# Substitutions in an antibody Fv against a Roseovarius DUF6894 family protein

Target, a DUF6894 family protein from Roseovarius (residues unprefixed): MAHFYFDVNDGRKRSVDDYGVTYNIKDEAKQAAMRELSLIIRDDLPDGERANYVVTVRDETSTPIYVVMAAVMGESLLEYT

Starting Fv (heavy chain H:, light chain L:, each numbered sequentially): VH: QVQLVQSGAEVKKPGSSVKVSCKASGGTFSYDHVSWVRQAPGQGLEWMGWINAYDGYANYAQKFQGRVIITADESSNTAYMELNSLKSEDTAVYYCAKPGDRSRSPILRNLDKRIDIWGQGTMVTVSS VL: DIVLTQTPLSLPVSLGDQASISCRSSQSLLNEDGDTFLHWYLQKPGQSPKLLIYKVSNRESGVPDRFSGSGSGTDFTLKISRVEAEDLGVYFCSQVAKGGIMTFGAGTKLELK

Backbone model:
């Protein structure tokens, strides 16, 4: 079992996790990071047509061990005058 | 929408222990950390520690190290704070508190490190 | 531990007055990531504390705009532009340090003259 920390960068601000979550193995923490990314995108949709999200997993020594990223981009296909 | 409902008031003798419960209603603790904060009569607020109810990982204020045990039972959706070797200066209202349910992401709920859902408080009186 | 010192401890006011409450920390609350987790709570008699302002200057949902927070480093201020009866009670500043370690100021009682 190990304790992992999940930091978030939403393209404007980096948020550092001071609490962490304990998992049995590293792969569970990676899956959690993927799940967190999807939840963040759902709840934090951008005002503009672009957003970038990064979730970084750190171990107990504060060492980054995994990163998951997503970009959300929208574009109008029709121009109106 | 989540409410925290605490156990009832207690009167204790010096040297004994107290265990206060905090149940989430209208939701679950999920991956949230649950903090315990006390307030002696006419005094300010004093943080005691937090627990992550999912994994049972707890962090304690240095003042309470060795005297406080914070636990959680995920199946009953309840957190507990046990304070041992009670003294008269432990007479206080004890609160549980957690981040609000503004997001499905525990990380987003903890982003600002604020606690905004509080239990009603539990008065513990220590007298001989 | 980080100590928060509030002044004044008691602030008598008339309704409609402007009020100002100070919170001073024993060390800078600006962390390595540029965040300051300095929060303000109001506790009315017989009630649990309620969050008003988070991260120095952000109003919690439902908090009137007559409340404002400001400050940086070690010095922080909560202002109420026009005190209303519902604003009476005890105001606490709090900080959250690394590891989720919290401390609170001793409180400032806002009360009628």
């Amino acid at each position: 079992m190990a304790h992992f920390y999940f930091d978030v960068n939403d393209g404007r601000k980096r948020s550092v996790d001071d609490y962490g979550v304990t998992y049995n193995i590293k792969d569970e923490a990676k899956q959690a990071a993927m799940r967190e990314l999807s939840l963040i995108i759902r709840d934090d949709l951008p005002d503009g047509e672009r957003a970038n999200y990064v979730v970084t997993v750190r171990d107990e020594t504060s060492t980054p061990i995994y990163v998951v990223m997503a970009a959300v981009m929208g574009e109008s296909l029709l121009e109106y005058t | 929408q989540v409410q925290l409902v605490q156990s009832g008031a207690e009167v204790k003798k010096p040297g004994s222990s107290v265990k206060v419960s905090c149940k989430a209603s209208g939701g679950t603790f999920s991956y949230d950390h649950v903090s315990w904060v006390r307030q002696a009569p006419g005094q300010g607020l004093e943080w005691m520690g937090w627990i992550n109810a999912y994994d049972g990982y707890a962090n304690y204020a240095q003042k309470f190290q060795g005297r406080v045990i914070i636990t959680a039972d995920e199946s009953s959706n309840t957190a507990y704070m046990e304070l041992n070797s009670l003294k008269s200066e432990d007479t206080a209202v004890y609160y549980c508190a957690k981040p609000g349910d503004r997001s499905r992401s525990p990380i987003l709920r903890n982003l600002d490190k604020r606690i905004d859902i509080w239990g009603q408080g539990t008065m513990v009186t220590v007298s001989s | 531990d980080i100590v928060l010192t509030q002044t004044p401890l008691s602030l008598p006011v008339s309704l409609g007055d402007q009020a100002s409450i100070s919170c001073r920390s024993s060390q800078s609350l600006l962390n390595e990531d540029g965040d300051t987790f300095l929060h303000w709570y109001l506790q009315k008699p017989g009630q649990s504390p309620k969050l008003l302002i988070y991260k120095v200057s952000n109003r919690e949902s439902g908090v009137p705009d007559r409340f404002s927070g400001s400050g940086s480093g070690t010095d922080f201020t909560l202002k109420i532009s026009r005190v209303e009866a519902e604003d009476l009670g005890v105001y606490f500043c709090s900080q959250v340090a690394k590891g989720g370690i919290m401390t609170f100021g001793a409180g400032t009682k806002l009360e009628l003259k």

All structures and outcomes below came from computational prediction, and none was measured.

## 1. H:S103D

The interaction made by the H:S103D mutant was predicted to gain strength over the starting design. In CDR-H3, the serine's hydrogen bond to D43 gave way to an aspartate close to that same acid, a normally repulsive pairing that did not explain the gain. Shifts elsewhere may have compensated: H:Y31 and H:Y54 engaged Y23 and H:L111 reached Y19, although some contacts with T22, D18 and the target's H3 disappeared. This mutant became the reference.

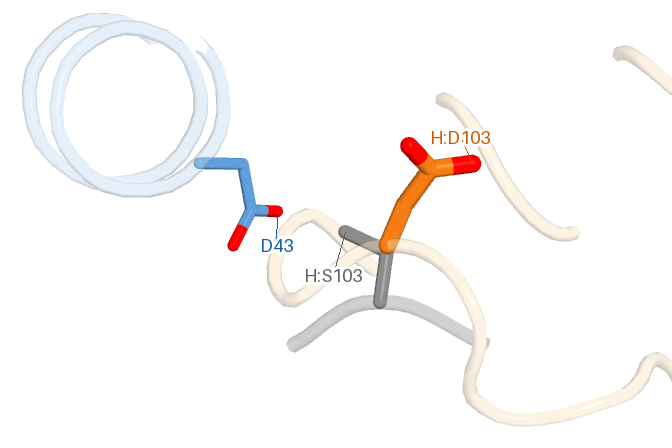
H:S103D beside D43, with the old side chain gray, the new one orange and the target blue. Only one of the repeated predictions is pictured each time, with dashes for its possible hydrogen bonds; a bond that most other predictions lack is treated as absent in the text.

## 2. H:L111F

For H:L111F, the computed call was worse. The CDR-H3 leucine had rested against S15, V16, D17 and Y19, and phenylalanine exchanged Y19 for V8. The K13 salt bridge passed from H:D112 to L:D35, and L:G99 lost its backbone hydrogen bond to D18. A rigid ring may have fitted this target loop less comfortably, and leucine was retained.

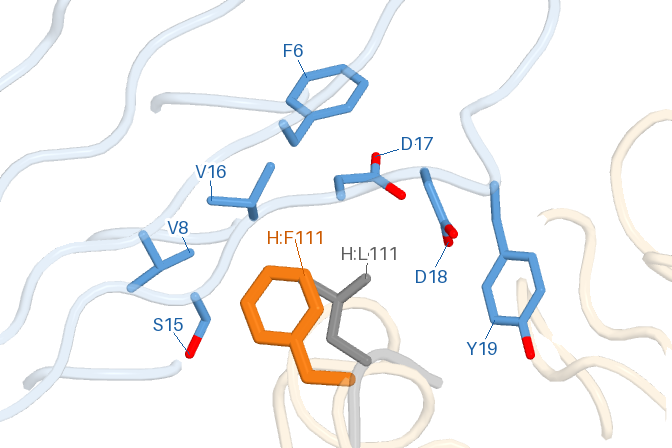
H:L111F with target F6, V8 and the stretch from S15 to Y19.

## 3. L:G100M

The L:G100M mutant lost a great deal of predicted affinity. This CDR-L3 glycine had only grazed Y19, yet with methionine the Fv could not be placed reliably on the target. The site may have lacked room for a side chain, or needed a backbone shape that glycine adopts most easily. The reference was unchanged.

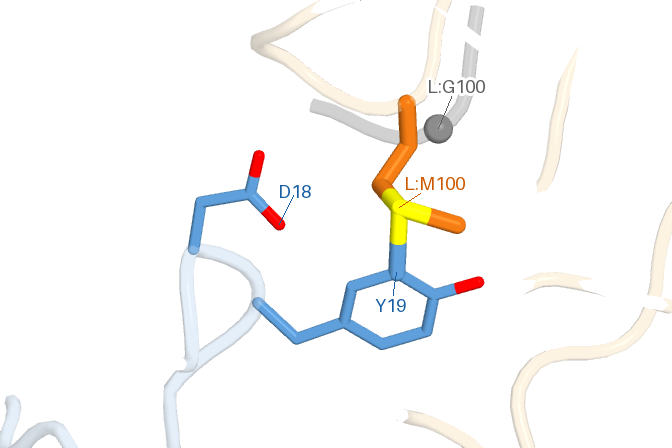
L:G100M near target D18 and Y19.

## 4. H:N110Q

For H:N110Q, the model expected binding to fall. Both amides lay against Y19 from CDR-H3, so the local contact offered no explanation. Farther away, H:Y31 and H:Y54 let go of Y23, while H:D55 gained a hydrogen bond to T22. The extra methylene may have nudged the Fv into a poorer fit. Asparagine stayed.

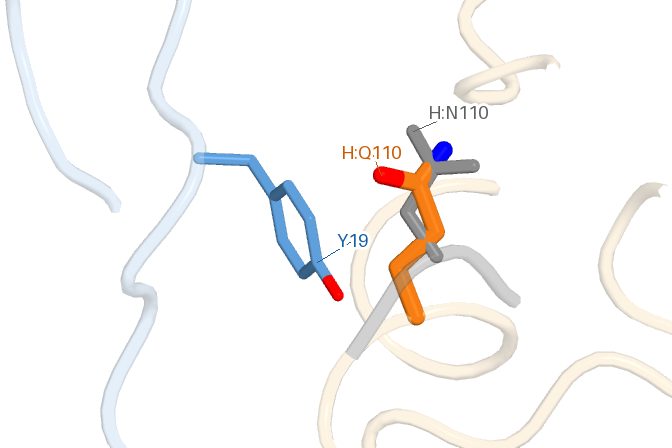
H:N110Q beside target Y19.

## 5. H:N110G

In modelled binding, the H:N110G mutant was severely impaired. It removed the side chain that had leaned on Y19, and no trustworthy complex emerged. Lost packing or a floppier CDR-H3 could have been responsible. Together with the glutamine result, this suggested a site suited to asparagine's size, and the substitution was dropped.

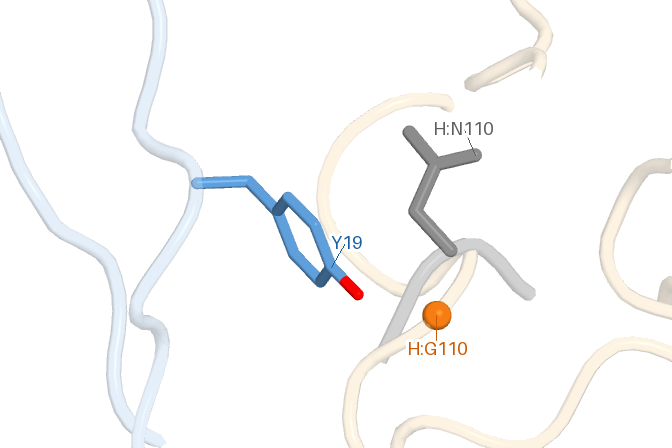
H:N110G with target Y19.

## 6. H:K113N

With H:K113N included, the binder was predicted to fall far short of the reference. The CDR-H3 lysine had formed a salt bridge with D18 and lain along Y19, whereas the mutant's binding geometry was uncertain. Short, neutral asparagine probably supplied neither the charge for the acid nor the reach for the ring. Lysine was kept.

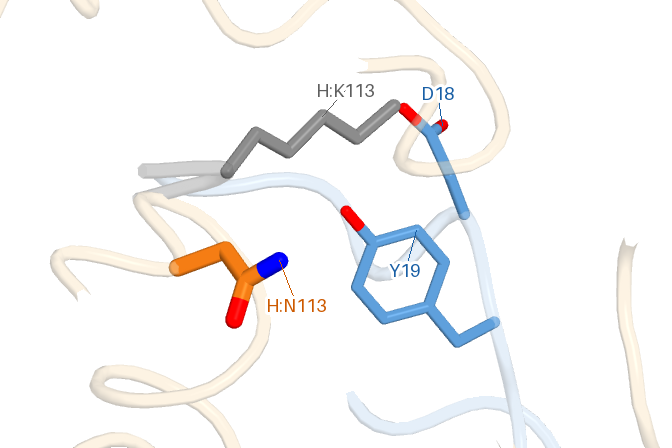
H:K113N next to target D18 and Y19.

## 7. H:F29I

The modelled interaction of the H:F29I mutant lost much of its strength against the reference. Neither residue at this CDR-H1 position touched the target consistently, but the nearby H:Y31 lost its hydrogen bond to Y23, and H:R104 and H:L108 came away from L39 and V8. Phenylalanine here commonly anchors the loop in the antibody's core, so the harm was plausibly indirect. The substitution was discarded.

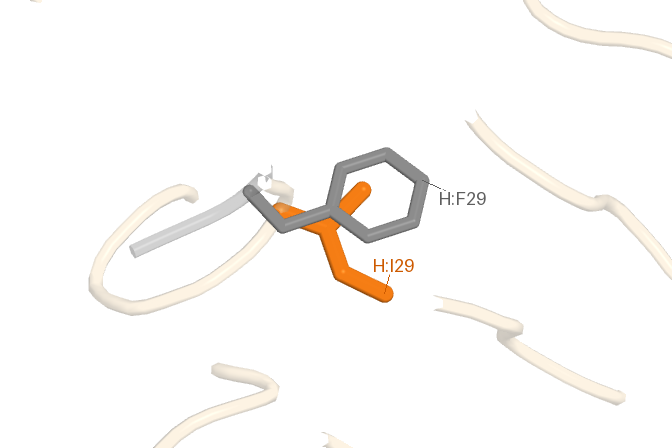
H:F29I, with no target residue close enough to be drawn.

## 8. H:W50Y

The computed call on H:W50Y was no appreciable difference. Tyrosine took over the packing that the CDR-H2 tryptophan had made with Y19, and only the backbone hydrogen bond from L:G99 to D18 was lost. Either aromatic ring seemed adequate, and the reference kept tryptophan.

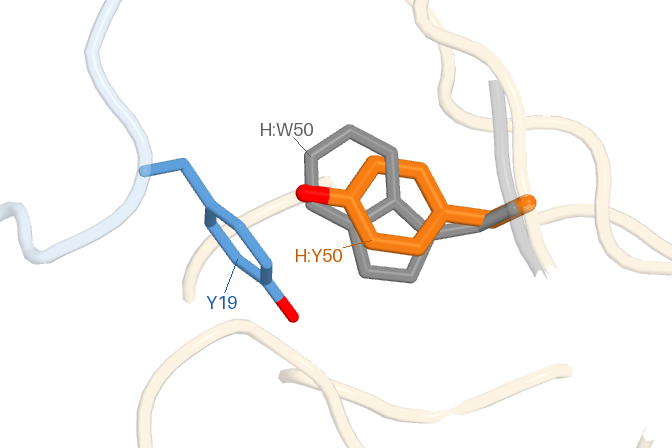
H:W50Y beside target Y19.

## 9. H:P106F

The H:P106F mutant gained predicted affinity. The CDR-H3 proline had merely brushed the helix residues E36 and L39. Phenylalanine reached the strand residues F6 and V21, settled against E36, and made a backbone hydrogen bond to it. The ring likely covered a hydrophobic patch, and replacing proline also freed a backbone NH.

Elsewhere, H:N52 and H:D55 gained hydrogen bonds to the G20 backbone and T22, while H:Y31 and H:Y54 lost touch with Y23. H:S103D/H:P106F became the reference.

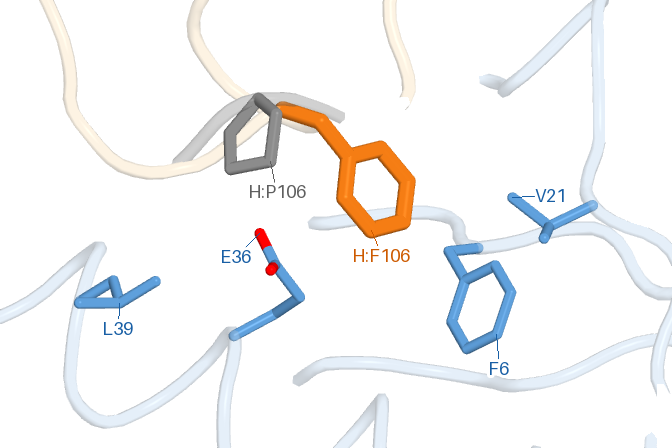
H:P106F among target F6, V21, E36 and L39.

## 10. H:L111M

For H:L111M, the model expected binding to rise. In the current reference leucine touched only S15, whereas methionine stretched along K13, R14 and S15. H:I107 added a backbone hydrogen bond to E36. L:D33 traded its R14 salt bridge for a backbone hydrogen bond and contact with V16, and L:D35 lost its bridge to K13. A flexible, unbranched hydrophobe may have followed this loop better than leucine or phenylalanine. H:L111M was carried into the reference.

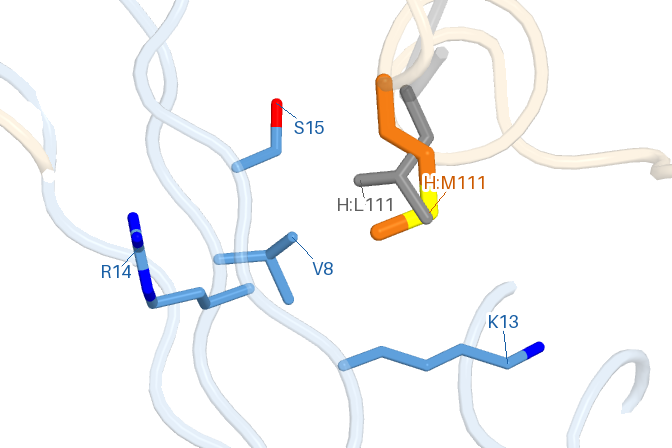
H:L111M with target V8, K13, R14 and S15.

## 11. H:M111E

In predicted binding, the H:M111E mutant was impaired. Glutamate formed a salt bridge with K13 and still touched S15, but gave up the packing along K13 and R14. The R14 salt bridge also moved from L:D35 to L:D33, which left V16. An ion pair, with its cost in shed water, apparently did not repay the lost nonpolar contact. Methionine stayed.

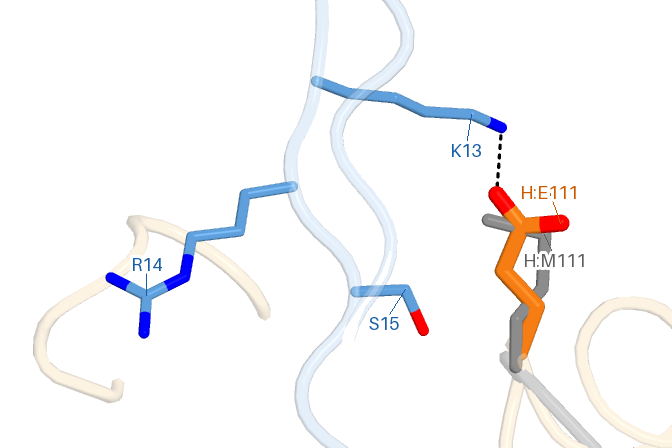
H:M111E alongside target K13, R14 and S15.

## 12. H:K113H

As long as it carried H:K113H, the binder was expected to underperform the reference. Histidine still touched D18 and Y19 and hydrogen-bonded to both, but lysine's salt bridge to D18 and hydrogen bond to the V16 backbone were gone. As with asparagine, a shorter and largely uncharged side chain seemed a poor stand-in, so lysine remained.

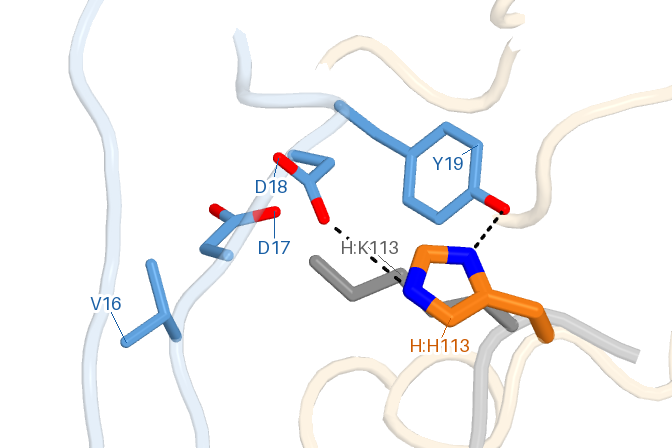
H:K113H with target V16, D17, D18 and Y19.

## 13. L:D33E

The computed interaction of the L:D33E mutant kept roughly the strength of the reference. The longer CDR-L1 acid still met V16 but lost the backbone hydrogen bond to R14. H:M111 and L:D35 also parted from R14, hinting that contacts with this arginine contributed little. The substitution was not carried forward.

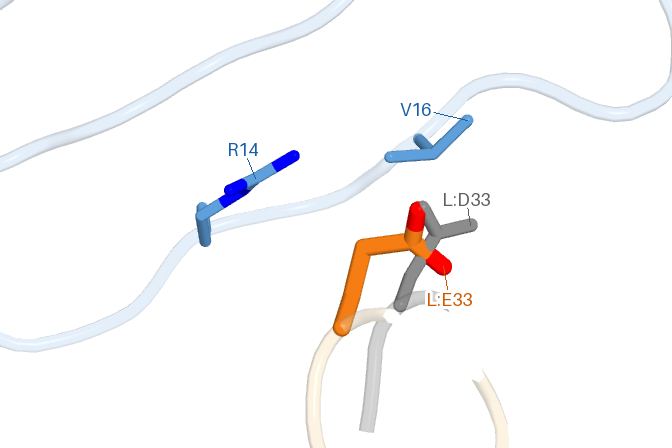
L:D33E near target R14 and V16.

## 14. H:Y31F

For H:Y31F, the predicted call was essentially no difference. Removing the hydroxyl in CDR-H1 removed a hydrogen bond to Y23, while the ring stayed on V21 and no other contact changed. That bond appeared dispensable, though the reference retained tyrosine.

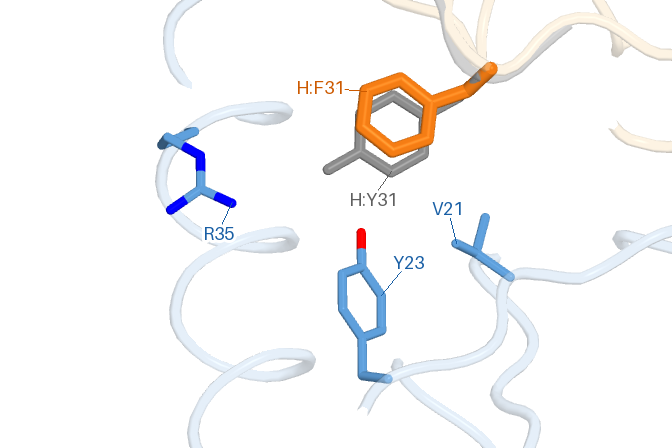
H:Y31F with target V21, Y23 and R35.

## 15. H:D55Q

The H:D55Q mutant lost predicted affinity by a wide margin. The CDR-H2 aspartate had hydrogen-bonded to both the backbone and the side chain of T22. Glutamine touched V21 and T22 but kept only the backbone bond. H:Y54 also left V21, and H:K113 lost its bond to V16 and its packing against D18. Since the first mutant had improved despite losing a T22 hydrogen bond, this wider disturbance probably mattered too. Aspartate was kept.

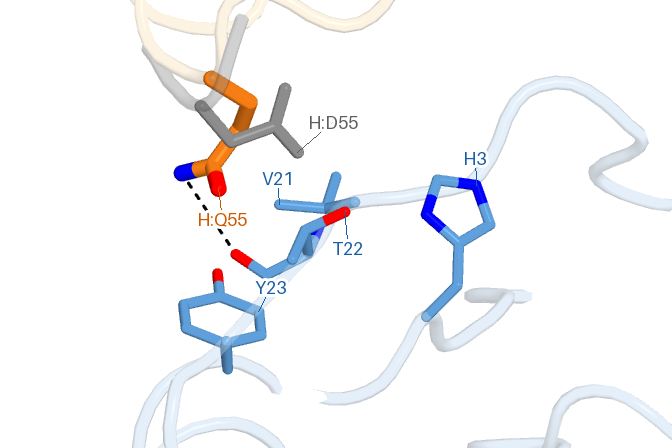
H:D55Q with target residues H3, V21, T22 and Y23.

## Final design and what the predictions favored

The best design was H:S103D/H:P106F/H:L111M. It had a confidently modelled interface and was predicted to bind far better than the start.

Final sequence: VH: QVQLVQSGAEVKKPGSSVKVSCKASGGTFSYDHVSWVRQAPGQGLEWMGWINAYDGYANYAQKFQGRVIITADESSNTAYMELNSLKSEDTAVYYCAKPGDRDRSFILRNMDKRIDIWGQGTMVTVSS VL: DIVLTQTPLSLPVSLGDQASISCRSSQSLLNEDGDTFLHWYLQKPGQSPKLLIYKVSNRESGVPDRFSGSGSGTDFTLKISRVEAEDLGVYFCSQVAKGGIMTFGAGTKLELK

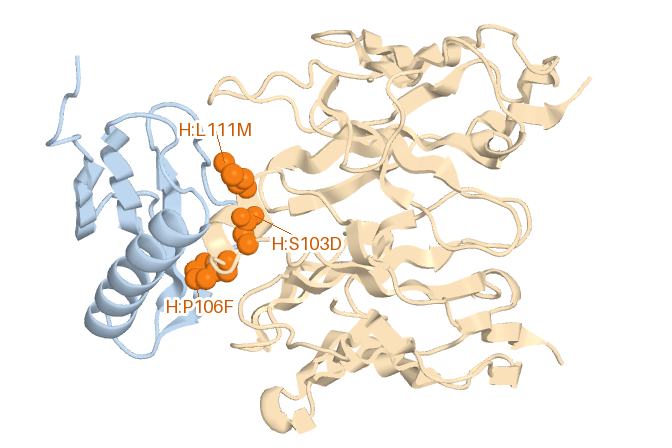
The final complex, with the target pale blue, the binder pale orange and the side chains that differ from the start as orange spheres.

The predictions favored a binder whose CDR-H3 offered well-shaped nonpolar side chains: an aromatic ring at H:106 against F6, V21 and E36, and a flexible methionine at H:111 along the loop from K13 to S15. Aspartate was preferred to serine at H:103, for no clear local reason.

Around D18 and Y19, they favored a long cation at H:113, asparagine at H:110, glycine at L:100, and either tryptophan or tyrosine at H:50. The strand from V21 to Y23 was served by a short acid at H:55 and a ring at H:31, with or without its hydroxyl. Either acid sufficed at L:33.

The predictions argued against phenylalanine or glutamate at H:111, resizing H:N110, adding bulk at L:G100, and replacing the charged H:K113 or H:D55 with neutral polar residues. They also favored leaving H:F29 in place, even though it made no steady contact with the target.